The target is nitrogen regulatory protein P-II, a bacterial signalling protein that helps control nitrogen metabolism. The site lies mainly on two helical stretches and an adjoining loop, where hydrophobic side chains sit among charged ones. The binder is a nanobody, numbered sequentially along its chain, as is the target. Every structure here is a prediction, and every outcome comes from scoring a predicted interface, not from a measurement.

Target sequence: MGKLNLYQMKKVEIIVRGEDLDFVLDLLEKAGVKGYTIIHNLSGKGSHGFHEGHLLFNEEDVLDMVISVMPEEKVEAILEGLTPFFNKHSGVVFVSDVQVSRLEKFKNG

Starting nanobody: QVQLQESGGGLVQAGGSLRLSCAASGNSVSDYIMGWYRQAPGKEREFVAAIFRSGLTNYADSVKGRFTISRDNAKNTVYLQMNSLKPEDTAVYYCASFPYDYWGQGTQVTVSS

Here is the predicted structure of the unmutated complex.
């Protein structure tokens, strides 16, 4: 298919409480990730139980999701920052493989 | 725990250079994402540069190409090499760790025209 070019990238989806959104955005800035979308006011259900780094969301929590597409090296940087944060704060990160049609929009973050 | 101490600030003419140092005691700087921030009078603190444990670096657009962050693990020190300085670079510069918010006291950089 020479008509449509698709480029392999990573999609990162980060769910946190709204009060922690600024932490996530600061981490993205440090990693040089400039493009993202925020979905506010999510609801969901997490698992319960006592574990270090355990993810717990109450029905009353205001949750936000940050979605960004980035090269793999920046994913490693994001995970470097999120892993210790999630030991003490509720949240989850999803990383998936995606294809994008315009590399230039996502090449720098 | 880590304690951070900046040094190397001062008065410099526009176009000049300075190297800031951030000496750490306690844990190694290689255990953290390390960054430089700055705050000019009456303005909010802004990101300048970061170095990740992997060695990945990133810079604010306003300093890219002029500033270089680096790390010397043997000296447990992070540096900010600032070249082609401009009056708008005048600020108090802070070294900080991430995600554990350990901050230095700051060092003043003044760039005169």
């Amino acid at each position: 298919m020479g008509k449509l070019n698709l480029y392999q990238m990573k999609k990162v989806e980060i769910i946190v409480r709204g009060e922690d959104l600024d932490f996530v955005l600061d981490l993205l800035e440090k990693a040089g990730v400039k493009g993202y979308t925020i979905i506010h006011n999510l609801s969901g259900k997490g698992s319960h139980g006592f574990h270090e780094g355990h993810l717990l969301f109450n029905e009353e929590d205001v949750l936000d999701m940050v979605i960004s597409v980035m090269p793999e090296e920046k994913v490693e940087a994001i995970l470097e920052g999120l892993t210790p944060f999630f030991n003490k704060h509720s949240g989850v990160v999803f990383v998936s493989d995606v294809q994008v049609s315009r590399l230039e929009k996502f090449k720098n973050g | 725990q880590v304690q951070l101490q900046e040094s190397g600030g001062g008065l410099v003419q526009a176009g000049g250079s300075l190297r800031l140092s951030c000496a750490a005691s306690g844990n190694s700087v290689s255990d953290y994402i390390m960054g430089w921030y700055r705050q000019a009078p009456g303005k909010e603190r802004e990101f300048v540069a970061a170095i990740f444990r992997s060695g990945l670096t990133n810079y604010a657009d306003s300093v890219k190409g002029r500033f270089t962050i680096s790390r010397d693990n043997a000296k447990n020190t992070v540096y900010l090499q600032m070249n082609s300085l401009k009056p708008e670079d005048t600020a108090v510069y802070y070294c900080a760790s991430f995600p554990y918010d350990y901050w230095g006291q700051g060092t003043q950089v003044t760039v005169s025209s």

What does the first round's edit, p.Leu56Asp in CDR2, do? It scores far below the starting design. The binder's Leu56 only grazes the target's Glu73 and Ala77, and with aspartate there the complex has no reliable predicted pose. A negative charge beside Glu73 may be unwelcome.

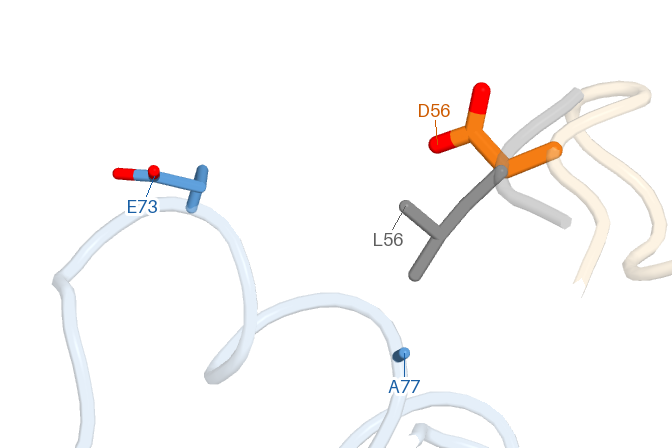
The p.Leu56Asp edit near target Glu73 and Ala77, with the old side chain gray, the new one orange and target residues blue. The close-ups each come from a single predicted structure, whose polar contacts are dashed; the discussion ignores those that don't recur across predictions.

How do p.Arg53Asn in CDR2 and p.Phe98Tyr in CDR3 fare together? The pair lands far below the start. The binder's Arg53 forms a salt bridge with target Glu80, while its Phe98 rests against Phe23, Leu27 and Lys30. The edits remove that charge and add a hydroxyl near a hydrophobic patch, but the variant's placement is too uncertain to show which matters.

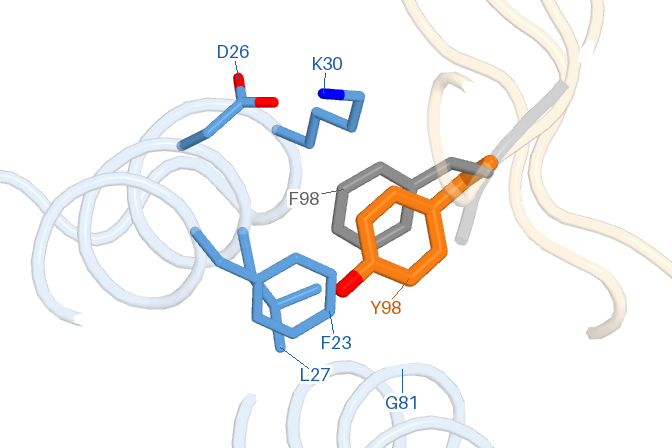
The p.Phe98Tyr edit, overlaid on the earlier pose, near target Phe23, Leu27 and Lys30.

What about p.Ser54Lys with p.Asn58Ala, both in CDR2? This round also scores far below the start. Binder Ser54 hardly reaches target Glu80, whereas binder Asn58 hydrogen-bonds to the backbone of Glu29 and lies against Ala31 and Gly32. Alanine's side chain cannot make that bond, a possible cost, though no dependable pose emerges and the edits cannot be separated.

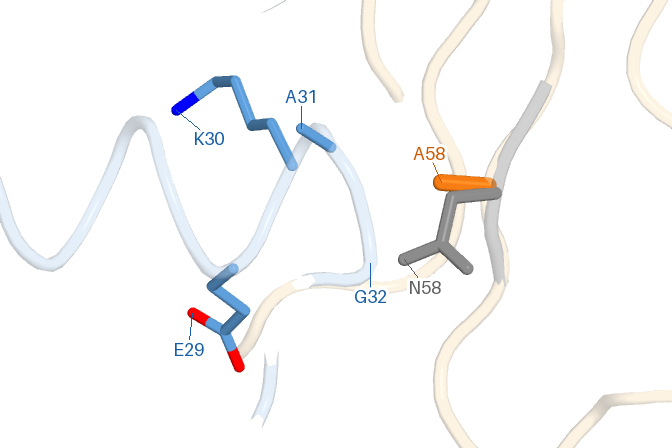
The p.Asn58Ala edit, overlaid on the earlier pose, beside target Glu29 to Gly32.

And if p.Ser54Lys is paired with p.Leu56Lys? The score falls far below the starting design's, and the model cannot place the nanobody with confidence. The original residues lie lightly against the target's Glu80, Glu73 and Ala77. Lysines might seem suited to those glutamates, but opposite charges nearby evidently do not guarantee a fit.

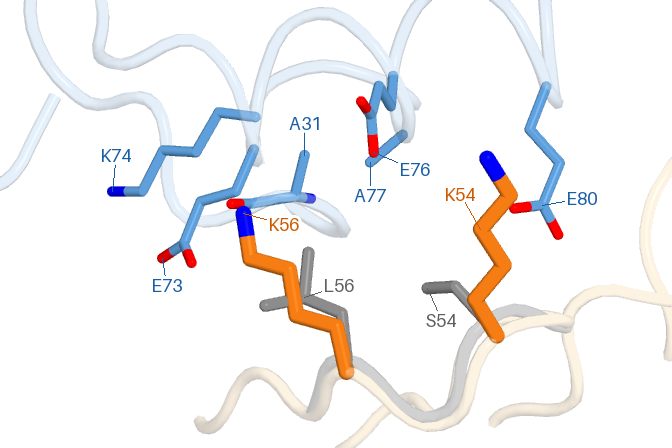
The p.Ser54Lys and p.Leu56Lys edits, overlaid on the earlier pose, near target Glu73, Ala77 and Glu80.

Where does p.Pro99Thr in CDR3 leave the design? It scores plainly below the start. The binder's Pro99 sits against target Phe23 and Pro84, and the threonine variant has no trustworthy pose. Proline offers a nonpolar ring and restrains the loop, and either property could be missed.

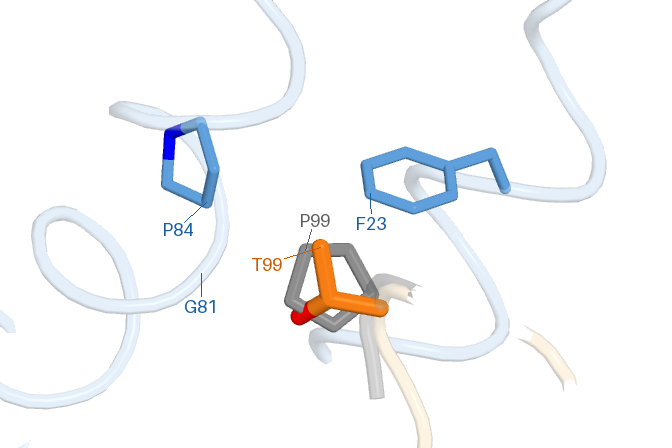
The p.Pro99Thr edit beside target Phe23 and Pro84.

What comes of p.Ile33Val in CDR1? It scores far below the start. Binder Ile33 only brushes the target's Leu27, Lys30, Glu80 and Gly81, yet removing a single carbon leaves the docking uncertain. Such light contacts do not explain so large a drop.

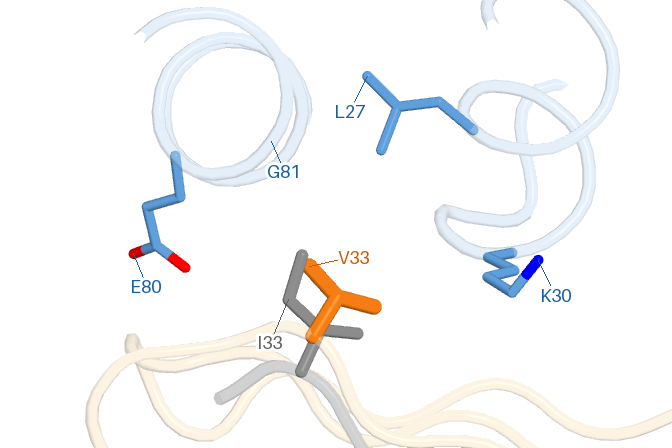
The p.Ile33Val edit near target Leu27, Lys30, Glu80 and Gly81.

How does the nanobody respond to p.Asn58Gly with p.Phe98Lys? The result is far below the start, with no settled pose. Glycine removes the side chain that bonds to the target's Glu29 backbone, and lysine brings a positive charge to where the binder's ring met Phe23, Leu27 and Lys30. Either could be responsible.

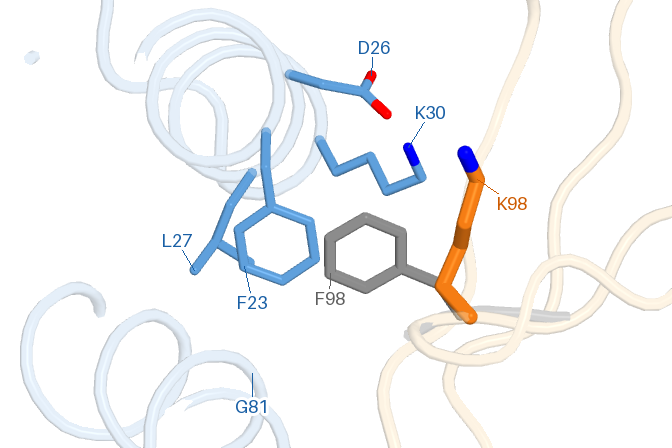
The p.Phe98Lys edit, overlaid on the earlier pose, near target Phe23, Leu27 and Lys30.

What happens with p.Ala50Val and p.Phe52Leu in CDR2? Together they score far below the start. Binder Ala50 touches target Lys30, and binder Phe52 nestles among Leu27, Lys30, Ala31, Ala77 and Glu80. Valine may crowd the lysine, or leucine may fill the ring's space poorly, but the prediction is too uncertain to tell.

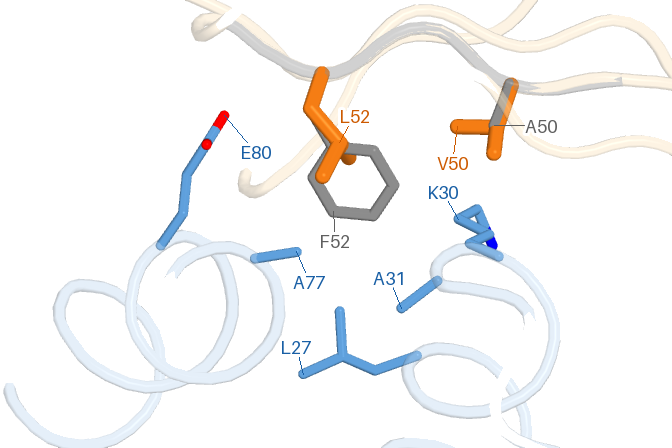
The p.Ala50Val and p.Phe52Leu edits, overlaid on the earlier pose, among target Leu27, Lys30, Ala31, Ala77 and Glu80.

What does p.Ala50Ser do alongside p.Tyr100Glu in CDR3? The pair scores plainly above the start and becomes the best design so far, so both edits carry forward. Binder Ser50 keeps alanine's contact with target Lys30 and adds a hydrogen bond to its backbone. Where binder Tyr100 merely skimmed Pro84 and Lys88, Glu100 forms a salt bridge with Lys88. Both changes look favorable, and this round cannot divide the credit.

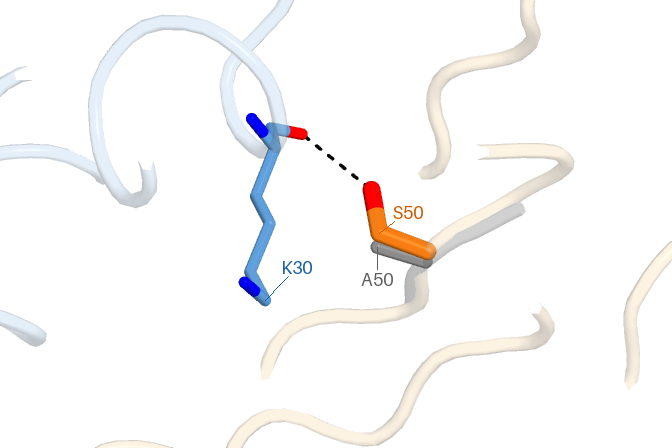
The p.Ala50Ser edit beside target Lys30.

On this new background, what about p.Arg53Thr with p.Ser54Lys? They score about level with the best design so far and are not kept. Binder Thr53 gives up arginine's salt bridge to target Glu80, but retains the backbone hydrogen bond and packing, and adds a hydrogen bond of its own. Binder Lys54, like the serine, scarcely meets Glu80. The salt bridge thus seems replaceable.

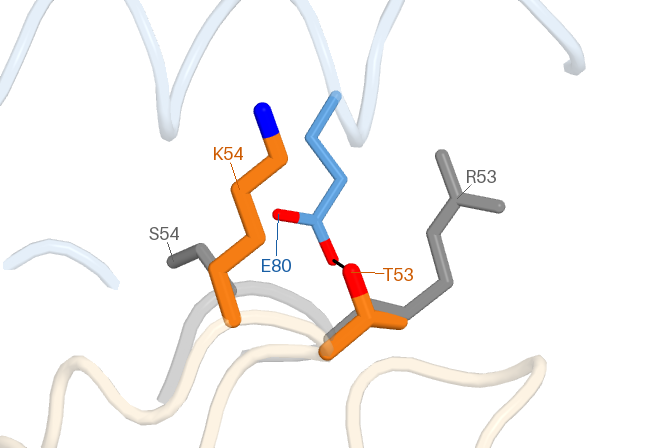
The p.Arg53Thr and p.Ser54Lys edits near target Glu80.

How does p.Leu56Tyr turn out? It scores plainly above the best design so far and takes its place. Leucine only grazed target Glu73 and Ala77, while tyrosine lies against both, reaches Ala31 and hydrogen-bonds to that residue's backbone. The binder's Ser54 also gains hydrogen bonds to Glu80. A long, uncharged ring with a polar tip appears to span a gap that leucine left open.

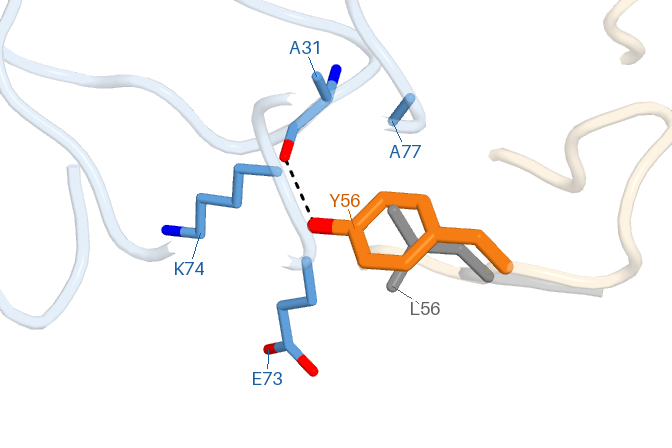
The p.Leu56Tyr edit among target Ala31, Glu73, Lys74 and Ala77.

What follows from p.Phe52Tyr with p.Phe98Thr? This round comes in far below the best design so far. Binder Tyr52 gains a hydrogen bond to the target's Ala31 backbone but loses Leu27. Binder Thr98 keeps Phe23 and hydrogen-bonds to Lys30, but loses the ring's packing against Asp26, Leu27 and Lys30. The binder's Asn58 also shifts from Gly32 to Lys30. The new bonds may not repay the lost hydrophobic contact, though neither edit is isolated.

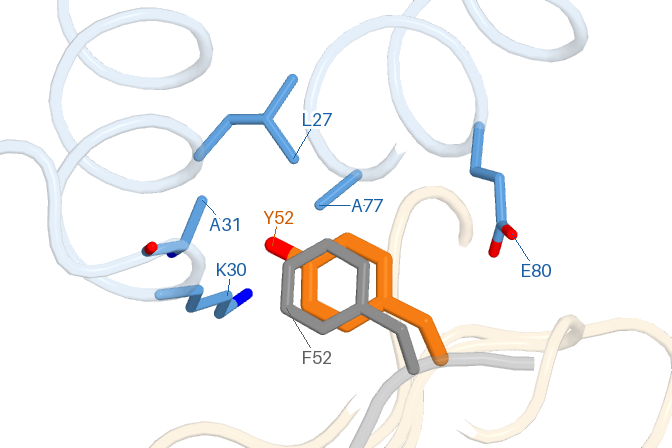
The p.Phe52Tyr edit among target Leu27, Lys30, Ala31, Ala77 and Glu80.

What does p.Phe52Leu do on its own? It scores far below the best design so far and yields no convincing pose. This time the loss belongs to one edit. Leucine is hydrophobic too, so the target surface between Leu27, Ala31 and Ala77 probably needs the size and flat shape of the binder's phenylalanine.

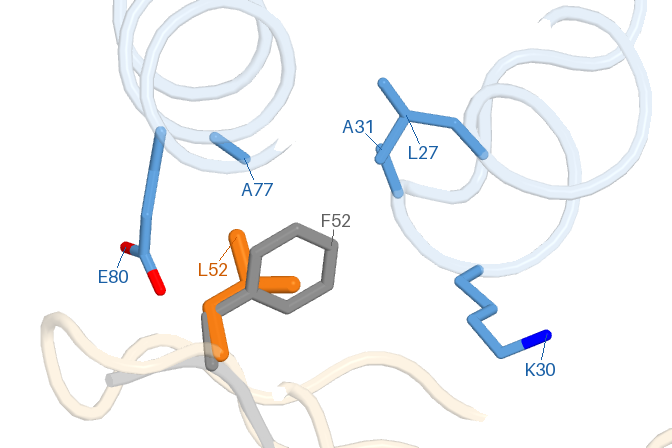
The p.Phe52Leu edit, overlaid on the earlier pose, near target Leu27, Ala31 and Ala77.

How does p.Arg53Glu combine with p.Phe98Thr? The score is roughly even with the best design so far, which stays in place. Binder Glu53 keeps the backbone hydrogen bond to target Glu80, despite bringing a like charge close. Binder Thr98 leaves Phe23 and Leu27, but hydrogen-bonds to Asp26 and still touches Lys30. Elsewhere, the binder's Ile33 settles against Lys30, its Tyr56 loses Glu73, and its Asn58 loses a bond to the Lys30 backbone. Since threonine is tolerated at 98 here, suspicion for the earlier pair's drop shifts toward p.Phe52Tyr.

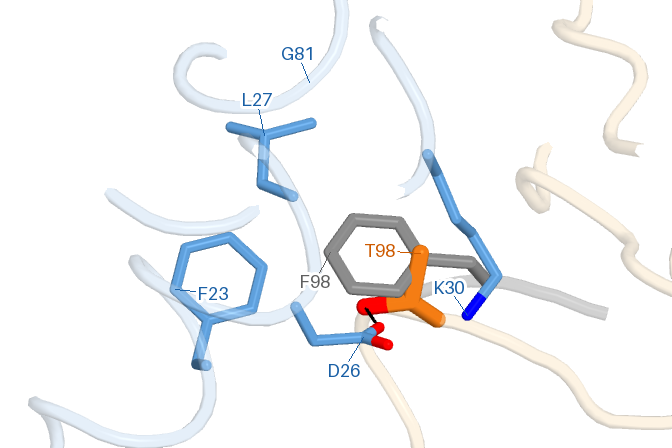
The p.Phe98Thr edit near target Phe23, Asp26, Leu27 and Lys30.

What is the effect of p.Phe52Ser? The design drops far below the best design so far, and its docking becomes unreliable. Small, polar serine presumably cannot cover the surface that the binder's ring occupied, from target Leu27 and Lys30 across to Ala77 and Glu80.

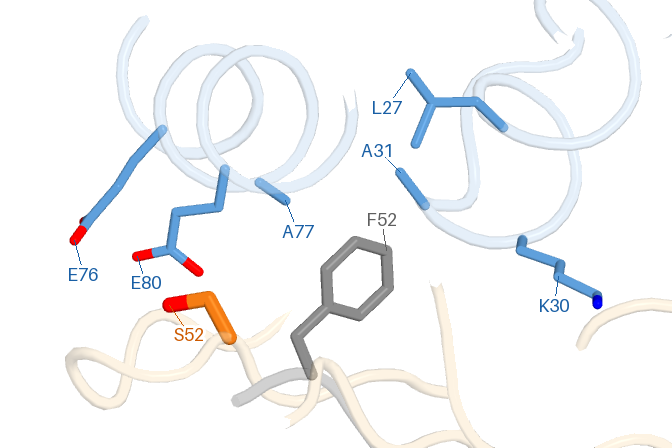
The p.Phe52Ser edit near target Leu27, Lys30, Ala31, Ala77 and Glu80.

And p.Asn58Gln? It scores plainly below the best design so far. Binder Asn58 hydrogen-bonds to the backbone of target Glu29 and Lys30. Glutamine rests against Lys30, Ala31 and Gly32 but makes neither bond, suggesting that its extra carbon carries the same amide group out of position.

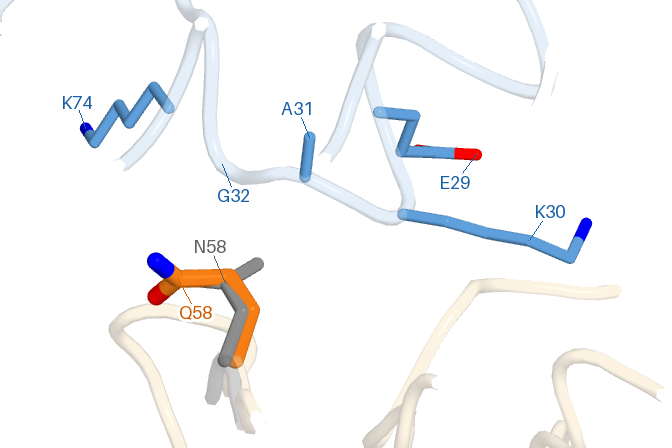
The p.Asn58Gln edit beside target Glu29 to Gly32.

What does p.Tyr56Ala bring? Its score lies far below that of the best design so far. The binder's tyrosine bonded to target Ala31 and lay against Glu73 and Ala77, whereas alanine makes no lasting contact. Binder Asn58 also loses its bond to the Glu29 backbone, so the ring may help hold its neighbors in place.

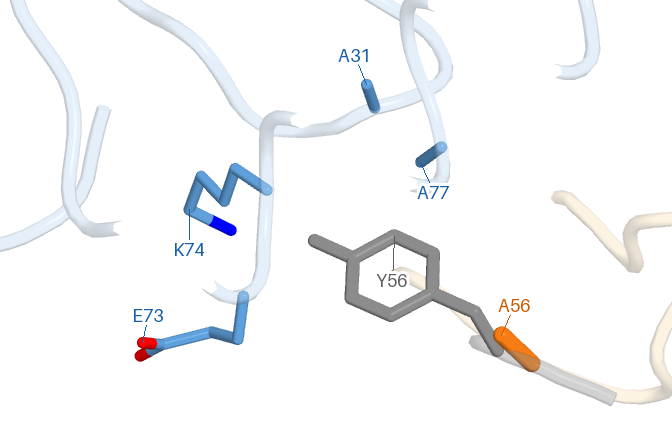
The p.Tyr56Ala edit near target Ala31, Glu73, Lys74 and Ala77.

How does p.Phe52Leu fare with p.Pro99Tyr? The pair scores far below the best design so far, without a credible pose. The edits replace the binder's ring near target Leu27 and Ala77, and its proline against Phe23. Leucine at 52 causes a large drop by itself, so little can be learned about the tyrosine.

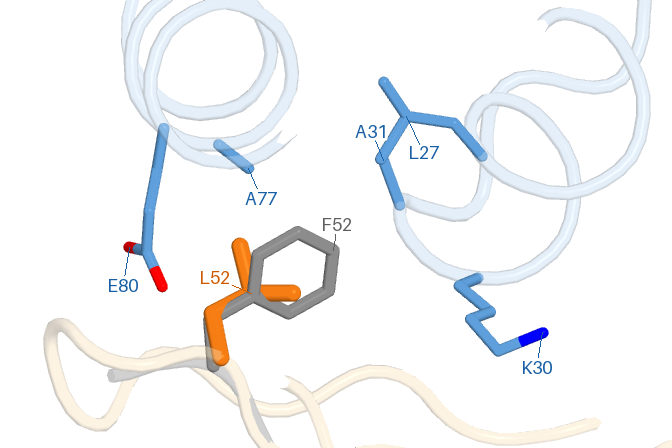
The p.Phe52Leu edit, overlaid on the earlier pose, among target Leu27, Lys30, Ala31, Ala77 and Glu80.

What about p.Ser50Ala with p.Thr57Leu in CDR2? They score about the same as the best design so far and are not adopted. Binder Ala50 still touches target Lys30 but loses the hydrogen bond to its backbone, and binder Asn58 trades contact with Gly32 for Lys30. Neither residue at 57 steadily touches the target. Unless leucine compensates, serine's bond adds little, hinting that p.Tyr100Glu supplied more of their shared gain.

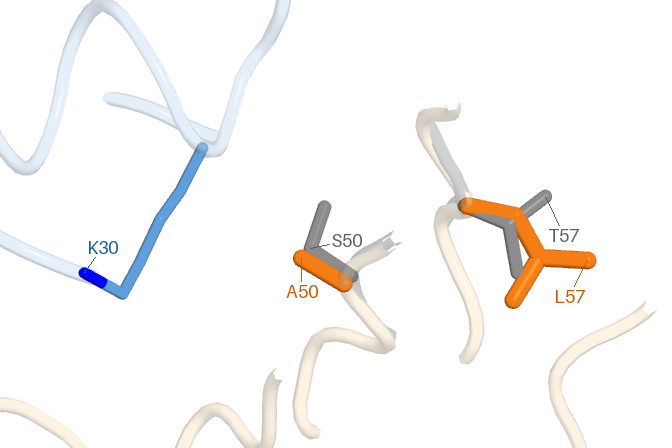
The p.Ser50Ala and p.Thr57Leu edits, with target Lys30.

The best design overall carries p.Ala50Ser, p.Leu56Tyr and p.Tyr100Glu. It scores far above the start, and its predicted interface is moderately confident.

Final nanobody: QVQLQESGGGLVQAGGSLRLSCAASGNSVSDYIMGWYRQAPGKEREFVASIFRSGYTNYADSVKGRFTISRDNAKNTVYLQMNSLKPEDTAVYYCASFPEDYWGQGTQVTVSS

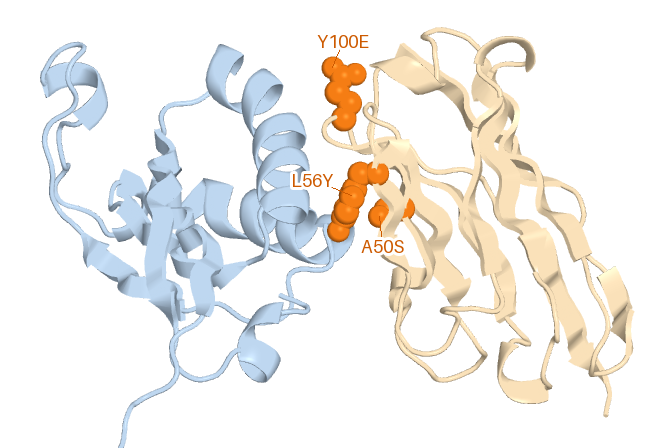
The whole final complex, with the target pale blue, the binder pale orange and side chains that differ from the start as orange spheres.

What, then, does this target want from a binder? The predictions favor a CDR2 with phenylalanine at 52 covering target Leu27, Ala31 and Ala77, tyrosine at 56 reaching from the Ala31 backbone to Glu73, and asparagine at 58 bonding to the Glu29 and Lys30 backbone. They favor keeping Ile33 and Pro99, with a small residue, serine or alanine, at 50. Around that core, binder Glu100 pairs with target Lys88. In the framework, Tyr37 and Phe47 meet target Lys30 and Asp61 pairs with Lys34, though these three go untested. Binder positions 53, 54, 57 and 98 tolerate some substitutions, each seen only in a paired edit.

The predictions argue against shrinking the ring at 52 and probably against adding a hydroxyl to it, against aspartate, alanine and possibly lysine at 56, and against lengthening the amide at 58. On this surface, they favor a close fit of shape and well-placed backbone hydrogen bonds over simply adding opposite charges.